A phenylalanine on a β-strand, with tyrosines and arginines nearby and a helix alongside, marked the site that a nanobody was modelled against on the penicillinase repressor from Lachnospiraceae. All structures and binding outcomes described here were computed rather than measured.

The target sequence was: MKELHELTKSELEIMKILWQADHDLLLSEILPLIEQKFNKSWKRQTVSTFLSHLIEKGVATSYRKGRYFYYRAIVTEDSYKLNEINNTVNFWCNGSVKNLISALCDQEKLSISQTEKIERILDELDN

The starting nanobody, numbered sequentially like the target and not by an antibody scheme, was: QVQLQESGGGLVQAGGSLRLSCAASGTDLKYYDMGWYRQAPGKQREWVAGIGLGGPTAYADFVKGRFTISRDNAKNTVFLQMNSLKPEDTAVYYCNRDGDEDDEDGGPWGKGTQVTVSS

The predicted pose of the binder on its target:
Amino acid sequence: MKELHELTKSELEIMKILWQADHDLLLSEILPLIEQKFNKSWKRQTVSTFLSHLIEKGVATSYRKGRYFYYRAIVTEDSYKLNEINNTVNFWCNGSVKNLISALCDQEKLSISQTEKIERILDELDN
Amino acid sequence: QVQLQESGGGLVQAGGSLRLSCAASGTDLKYYDMGWYRQAPGKQREWVAGIGLGGPTAYADFVKGRFTISRDNAKNTVFLQMNSLKPEDTAVYYCNRDGDEDDEDGGPWGKGTQVTVSS
């Protein structure tokens, strides 16, 4: 995905609901799922506004089936995650996955032995 | 109170065009999927077109590209542009909120606007 719009936290919460669902959802199904998963009591107007933004951003869509419109994601969760990880690596780590892993290992208080194993593995991947 | 008022109907020759409007009060249409419906004498009301949040549209098979649904959220209004009209399009046209609850069927219908297409 070369061009994915950045999503706000609230927009991502709706996308998580769409990605985790085993069927395309009605708006009325999204409301209780937001409360259950994220402990937020959003009104219909709030969810409608975020869905409109997600559709305009090209990450979600809707279609009519019978009487109602159903909502679904049109980018996969995996592709969105990959894009976010790549952006983070490019911006903070100058495109180096090794630099990202090294920074995380410094925070985890790894033993000298564990650090040496990780460095050896990272050097093999850079080849 | 939610009220929907349809307008723009009239008598038109086959092949002609009309633009229907649906103005709402007591509700903000931008928060709803919206639909147009029609009812010919002696027949059940049938769905014609719909417009979802963010702009996706859908049409009944009989429309065959002749109608276009749109909305203007600033005017709280939904439109149906009807081109290449046929006598079988003669009906009273209604708009409504396409909800996802059973009581959306119990929501208010307007009086509709008559469309009559002469051959």

Each design was made from the parent, meaning the best sequence so far. The first changed the binder's proline 56 to tryptophan in CDR2, where the proline lay against target Ile55. The replacement was predicted to weaken the interaction. No reliable bound arrangement emerged, perhaps because the indole was too large for the space.

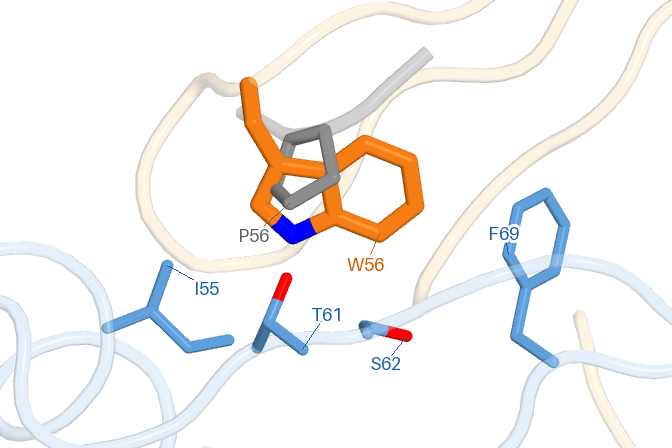
Proline 56 to tryptophan, with the old side chain gray, the new one orange, and target Ile55, Ser62 and Phe69 blue. Each close-up shows one of several predicted models, with close polar atoms joined by dashes; the text counts only contacts that most of the models share.

The next design combined tyrosine 31 to glutamine in CDR1 with isoleucine 51 to leucine in CDR2. The tyrosine touched target Gln45 and Ser48, its backbone hydrogen-bonding to the latter, while the isoleucine grazed target Phe69. This variant was expected to bind more weakly than the parent. It could not be placed with confidence, and neither replacement could be blamed separately.

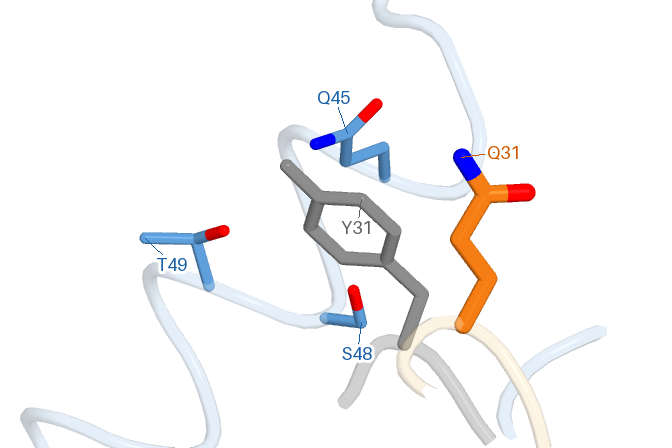
Tyrosine 31 to glutamine, beside target Gln45, Ser48 and Thr49.

Leucine 53 to tyrosine altered a CDR2 residue nestled among target Ser48, Leu51 and Tyr71. According to the structural model, binding decreased greatly. The complex was left uncertain, suggesting that a long, rigid phenol fitted poorly where a branched aliphatic group had sat.

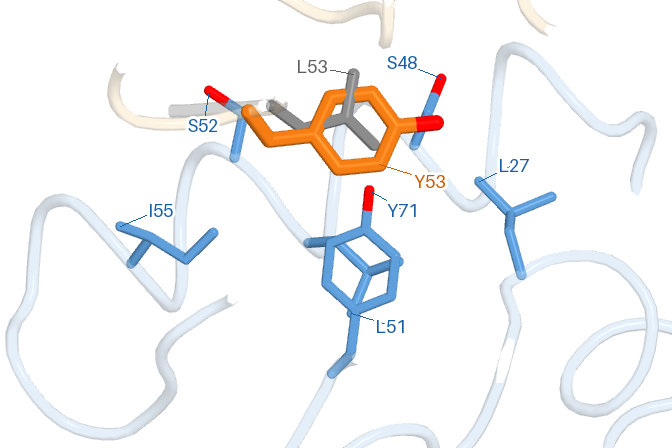
Leucine 53 to tyrosine, among target Ser48, Leu51, Ile55 and Tyr71.

Aspartate 33 to leucine replaced a CDR1 side chain that rested on target Phe69 and hydrogen-bonded to target Tyr71. In the model, this appeared to leave the nanobody worse at binding. No dependable geometry was found. Leucine could not make the hydrogen bond, but its greater bulk may have mattered as much.

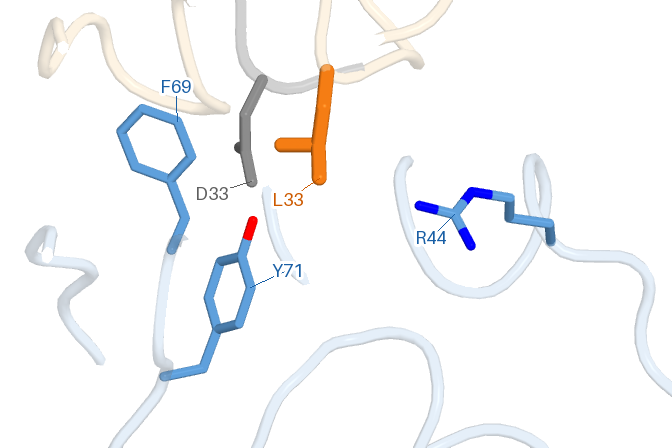
Aspartate 33 to leucine, near target Arg44, Phe69 and Tyr71.

Alanine 58 to serine added a hydroxyl where CDR2 brushed target Arg64. The predicted interaction was essentially unchanged, and the parent was kept. Serine made the same glancing contact, apparently finding no useful partner.

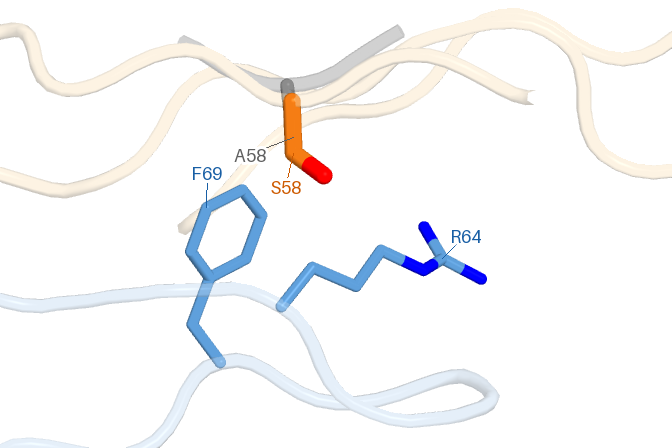
Alanine 58 to serine, near target Arg64 and Phe69.

Glycine 52 to methionine introduced a side chain where CDR2 skimmed target Ser62 and Phe69. Much weaker binding was expected of this variant. It had no well-defined placement, plausibly because glycine had allowed a close approach that methionine obstructed.

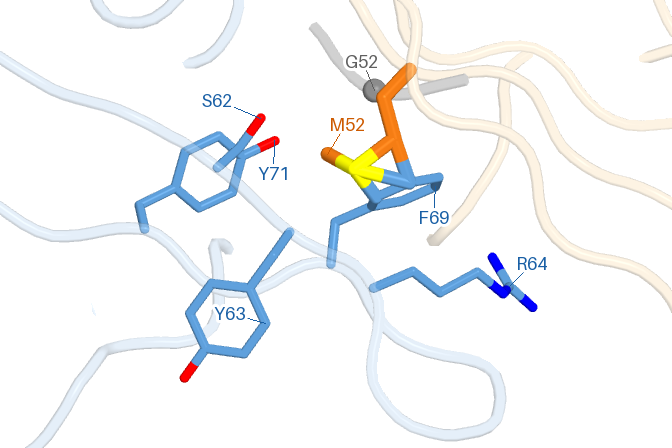
Glycine 52 to methionine, facing target Ser62, Phe69 and Tyr71.

Aspartate 100 to glutamine neutralized a CDR3 residue that formed a salt bridge with target Arg44 and touched target Tyr68. Modelled binding was about the same, and the replacement was not kept. Glutamine hydrogen-bonded to the backbone of target Leu27 and lay against target Tyr68 and Phe69, while binder Glu101 also reached that tyrosine. These contacts may have offset the lost ion pair.

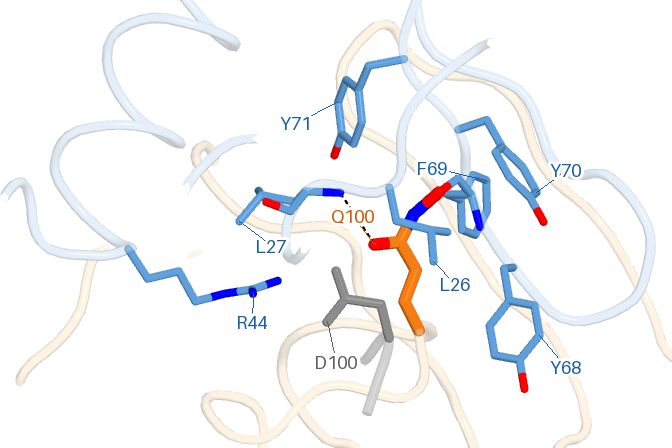
Aspartate 100 to glutamine, among target Leu27, Arg44, Tyr68 and Phe69.

Aspartate 102 to tryptophan changed a CDR3 position with no persistent target contact. In the model, the nanobody appeared better at binding, and this design became the parent. The indole settled against target Ser28. Added buried surface probably helped, as might the removal of one charge from a very acidic loop.

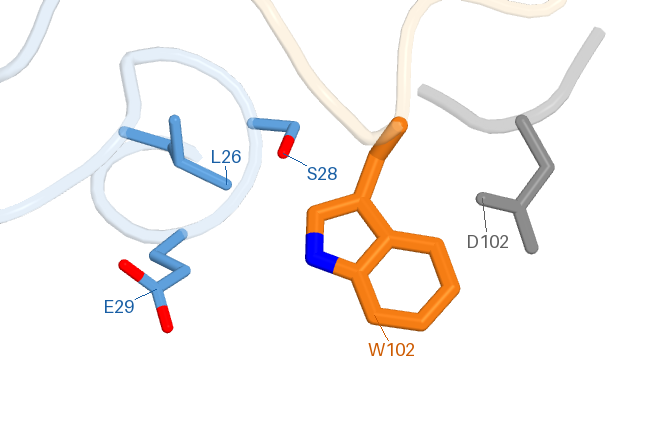
Aspartate 102 to tryptophan, near target Leu26, Ser28 and Glu29, with the old binder laid onto the new pose.

Aspartate 100 to glutamate lengthened a side chain that, in this parent, hydrogen-bonded to target Ser28 and paired with target Arg44. The replacement was predicted to strengthen the interaction and was carried forward. Glutamate kept the bonds to the serine and its backbone while reaching target Leu26 and Tyr68. Binder Glu101 took over the salt bridge, and binder Asp98 met target Phe69. The extra methylene seemingly let the loop distribute its acids more effectively.

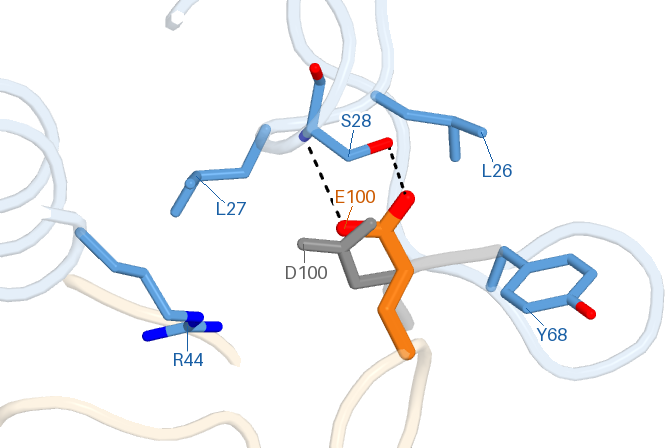
Aspartate 100 to glutamate, among target Leu26, Ser28, Arg44 and Tyr68.

Proline 56 to glutamate put a flexible acid in place of the ring touching target Ile55. This variant was expected to bind more weakly than the parent. Glutamate hydrogen-bonded to target Ser62, and binder Tyr32 to target Gln45, but the backbone of binder Gly54 lost its bond to target Ser52. The gains apparently did not repay that loss and the missing nonpolar contact.

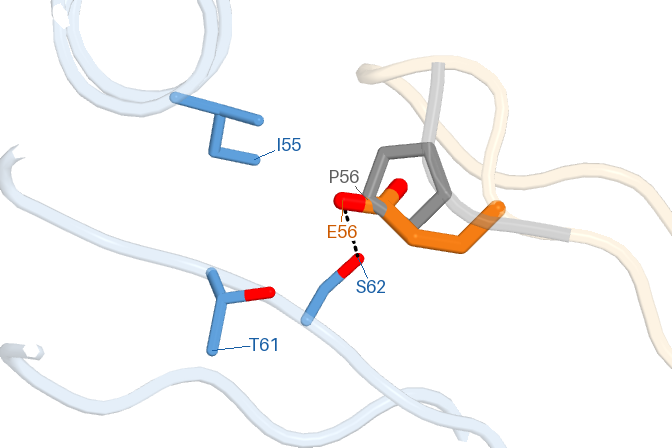
Proline 56 to glutamate, beside target Ile55, Thr61 and Ser62.

Glycine 99 to serine affected a CDR3 residue joined to target Arg67 by a hydrogen bond between backbones. According to the model, binding decreased. Serine lacked that bond and only grazed target Tyr68, while binder Asp98 and Trp102 lost contact with target Phe69 and Arg67, respectively. Glycine may have permitted a loop shape that serine disfavored.

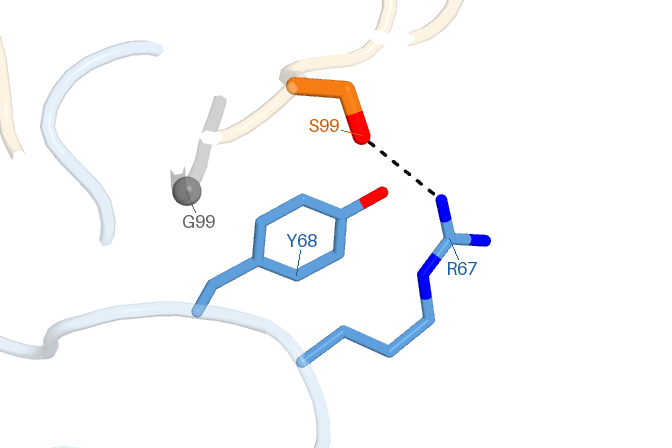
Glycine 99 to serine, near target Arg67 and Tyr68, with the old binder laid onto the new pose.

Another design paired aspartate 33 to proline with proline 56 to glutamate. The aspartate had contacted target Phe69 and Tyr71, and the original proline target Ile55. Together the replacements appeared to improve modelled binding, and both entered the parent. Binder Pro33 stayed on the phenylalanine without bonding to the tyrosine, while binder Glu56 hydrogen-bonded to target Ser62 and lay along target Tyr63, Arg64 and Phe69.

The whole nanobody shifted. Its Lys30 backbone bonded to target Ser52, its Tyr31 moved from target Gln45 to Thr49 and His53, and its Trp47 and Leu53 left target Arg64 and Ser48, respectively. Since the glutamate alone had been unfavorable, the new proline probably allowed a seating that suited it, although that proline was never tested alone.

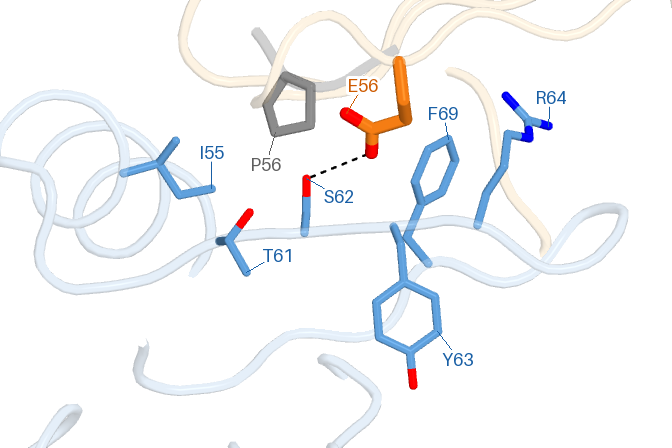
Proline 56 to glutamate, alongside target Ser62, Tyr63, Arg64 and Phe69.

Glutamate 101 to aspartate shortened a CDR3 residue that now touched target Leu27 and hydrogen-bonded to target Ser28 and, through its own backbone, to target Arg44. The predicted interaction hardly changed, so the parent stood. Of those contacts only the bond to the arginine survived, while binder Trp47 moved from target Arg67 to Arg64. The bonds to the serine seemed dispensable at this position.

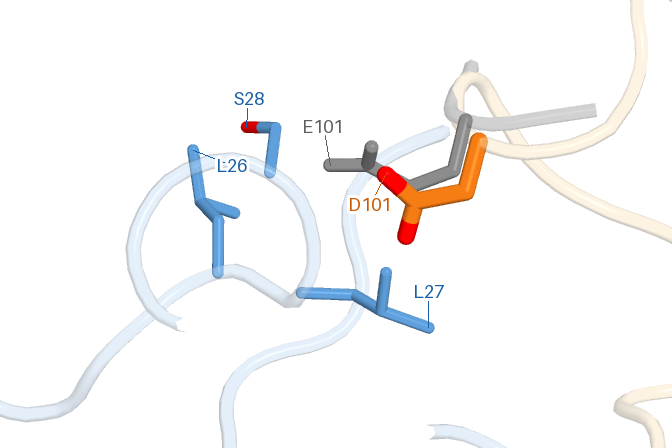
Glutamate 101 to aspartate, near target Leu26, Leu27 and Ser28.

Tyrosine 31 to serine removed a ring lying on target Thr49 and His53, from a residue whose backbone bonded to target Ser48. The variant was expected to bind about as tightly as the parent and was not adopted. Serine kept the backbone bond and added a hydrogen bond to the threonine. Binder Lys30 traded its bond to target Ser52 for a salt bridge with target Glu56, and binder Tyr37 released target Arg67. Gains and losses presumably balanced.

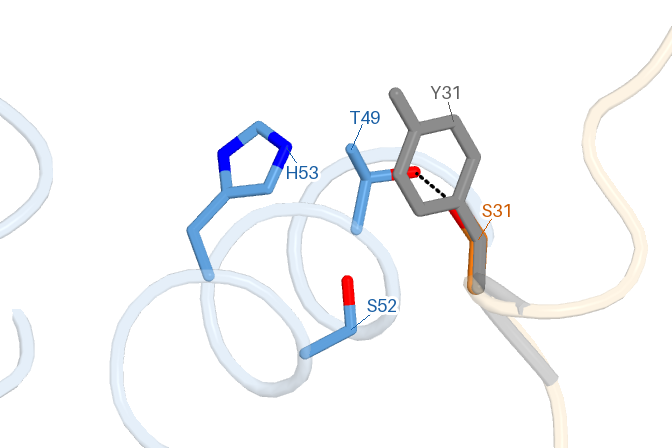
Tyrosine 31 to serine, beside target Thr49, Ser52 and His53.

Aspartate 28 to isoleucine changed a CDR1 residue with no lasting target contact. According to the model, binding was largely unaffected, and the parent remained. Isoleucine likewise found no partner. Binder Lys30 paired with target Glu56 and binder Trp47 touched target Arg64, without evident benefit.

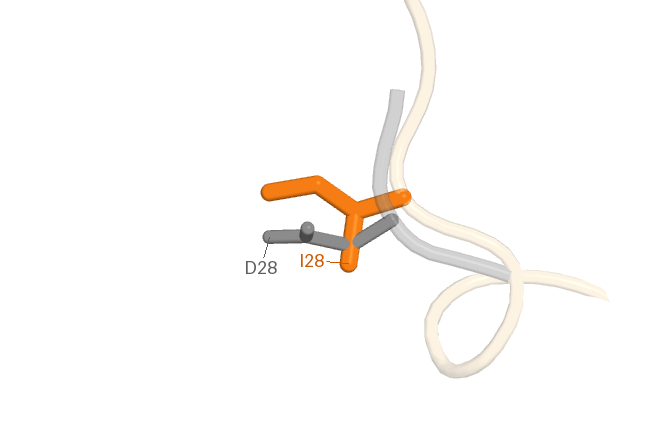
Aspartate 28 to isoleucine, with no target residue close enough to be drawn.

Alanine 58 to threonine was combined with glutamate 101 to aspartate. The alanine rested on target Arg64, and the glutamate engaged target Leu27, Ser28 and Arg44. The modelled nanobody appeared no better or worse at binding, and neither replacement was kept. Threonine preserved the alanine's contact, while aspartate turned to target Arg67 and Tyr68. Binder Tyr37 and Asp103 lost their hold on that same arginine, suggesting an exchange of partners with little net gain.

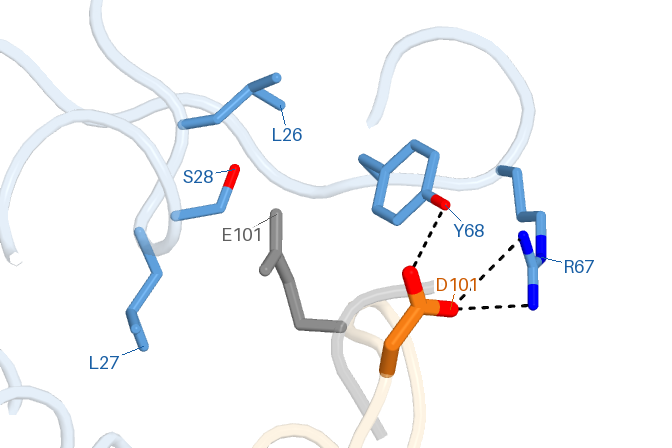
Glutamate 101 to aspartate, with target Leu27, Ser28, Arg67 and Tyr68.

Leucine 53 to serine shrank a side chain now surrounded by target Leu51, Ser52, Ile55 and Tyr71. It was predicted to weaken the interaction severely. No trustworthy complex resulted, probably because a small polar group could not cover this largely hydrophobic patch.

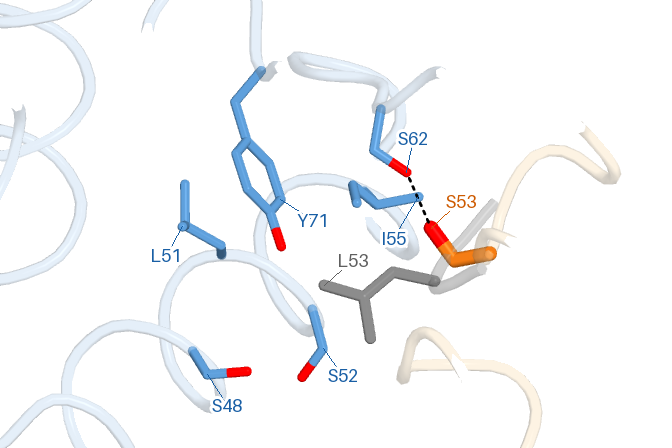
Leucine 53 to serine, among target Leu51, Ser52, Ile55 and Tyr71.

Glycine 52 to glutamine was paired with leucine 53 to tyrosine, altering both the light touch on target Phe69 and the contact with that patch. This variant was expected to bind far more weakly than the parent. Glutamine hydrogen-bonded to target Ser62, and tyrosine to target Ser48 and Tyr71, but binder Lys30, Tyr31 and Tyr37 lost contacts with target Ser52, His53 and Arg67, respectively. Enlarging either position had already been costly in the predictions, so crowding likely outweighed the new bonds.

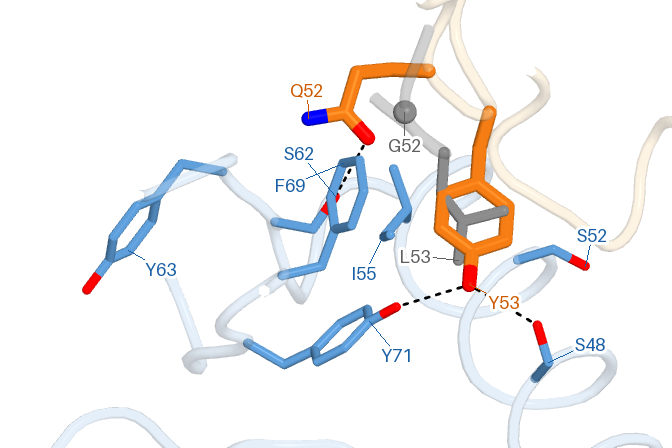
Glycine 52 to glutamine and leucine 53 to tyrosine, against target Ser48, Ser62, Phe69 and Tyr71.

The best design overall carried aspartate 33 to proline, proline 56 to glutamate, aspartate 100 to glutamate and aspartate 102 to tryptophan. It was predicted to bind far better than the starting nanobody, with a confidently modelled interface.

Its sequence was: QVQLQESGGGLVQAGGSLRLSCAASGTDLKYYPMGWYRQAPGKQREWVAGIGLGGETAYADFVKGRFTISRDNAKNTVFLQMNSLKPEDTAVYYCNRDGEEWDEDGGPWGKGTQVTVSS

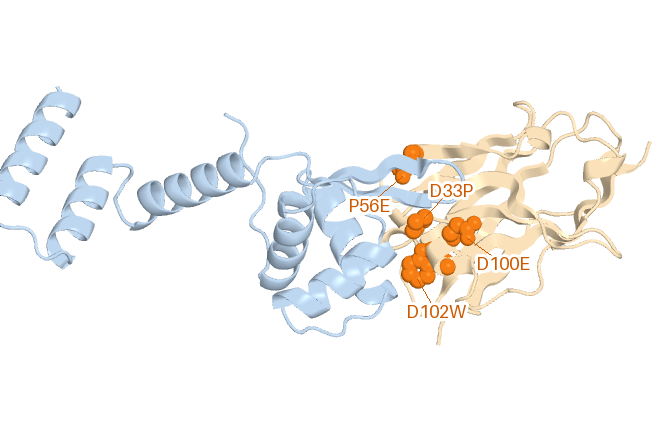
The final complex, with the target pale blue, the binder pale orange and the side chains that differ from the start as orange spheres.

The predictions favored a close fit around target Phe69 and the neighboring helix. In the binder, that meant a medium-sized aliphatic Leu53 against target Leu51, Ile55 and Tyr71, glycine at position 52, and compact Pro33 together with Glu56 reaching target Ser62. They also favored an acidic CDR3 that retained Gly99. In the final model, binder Asp98, Asp103 and Asp105 paired with the target's arginines, binder Glu100 lay along target Arg67 and Tyr68, and the large aromatic Trp102 had come to cover target Arg44, Gln45 and Ser48.

Binder positions 28, 58 and 101 tolerated the replacements tried, as position 31 tolerated serine. The predictions disfavored side chains at binder positions 52 and 99, serine or tyrosine at 53, leucine at 33, tryptophan at 56, and Glu56 without Pro33. New hydrogen bonds appeared to count for little when they came at the expense of fit.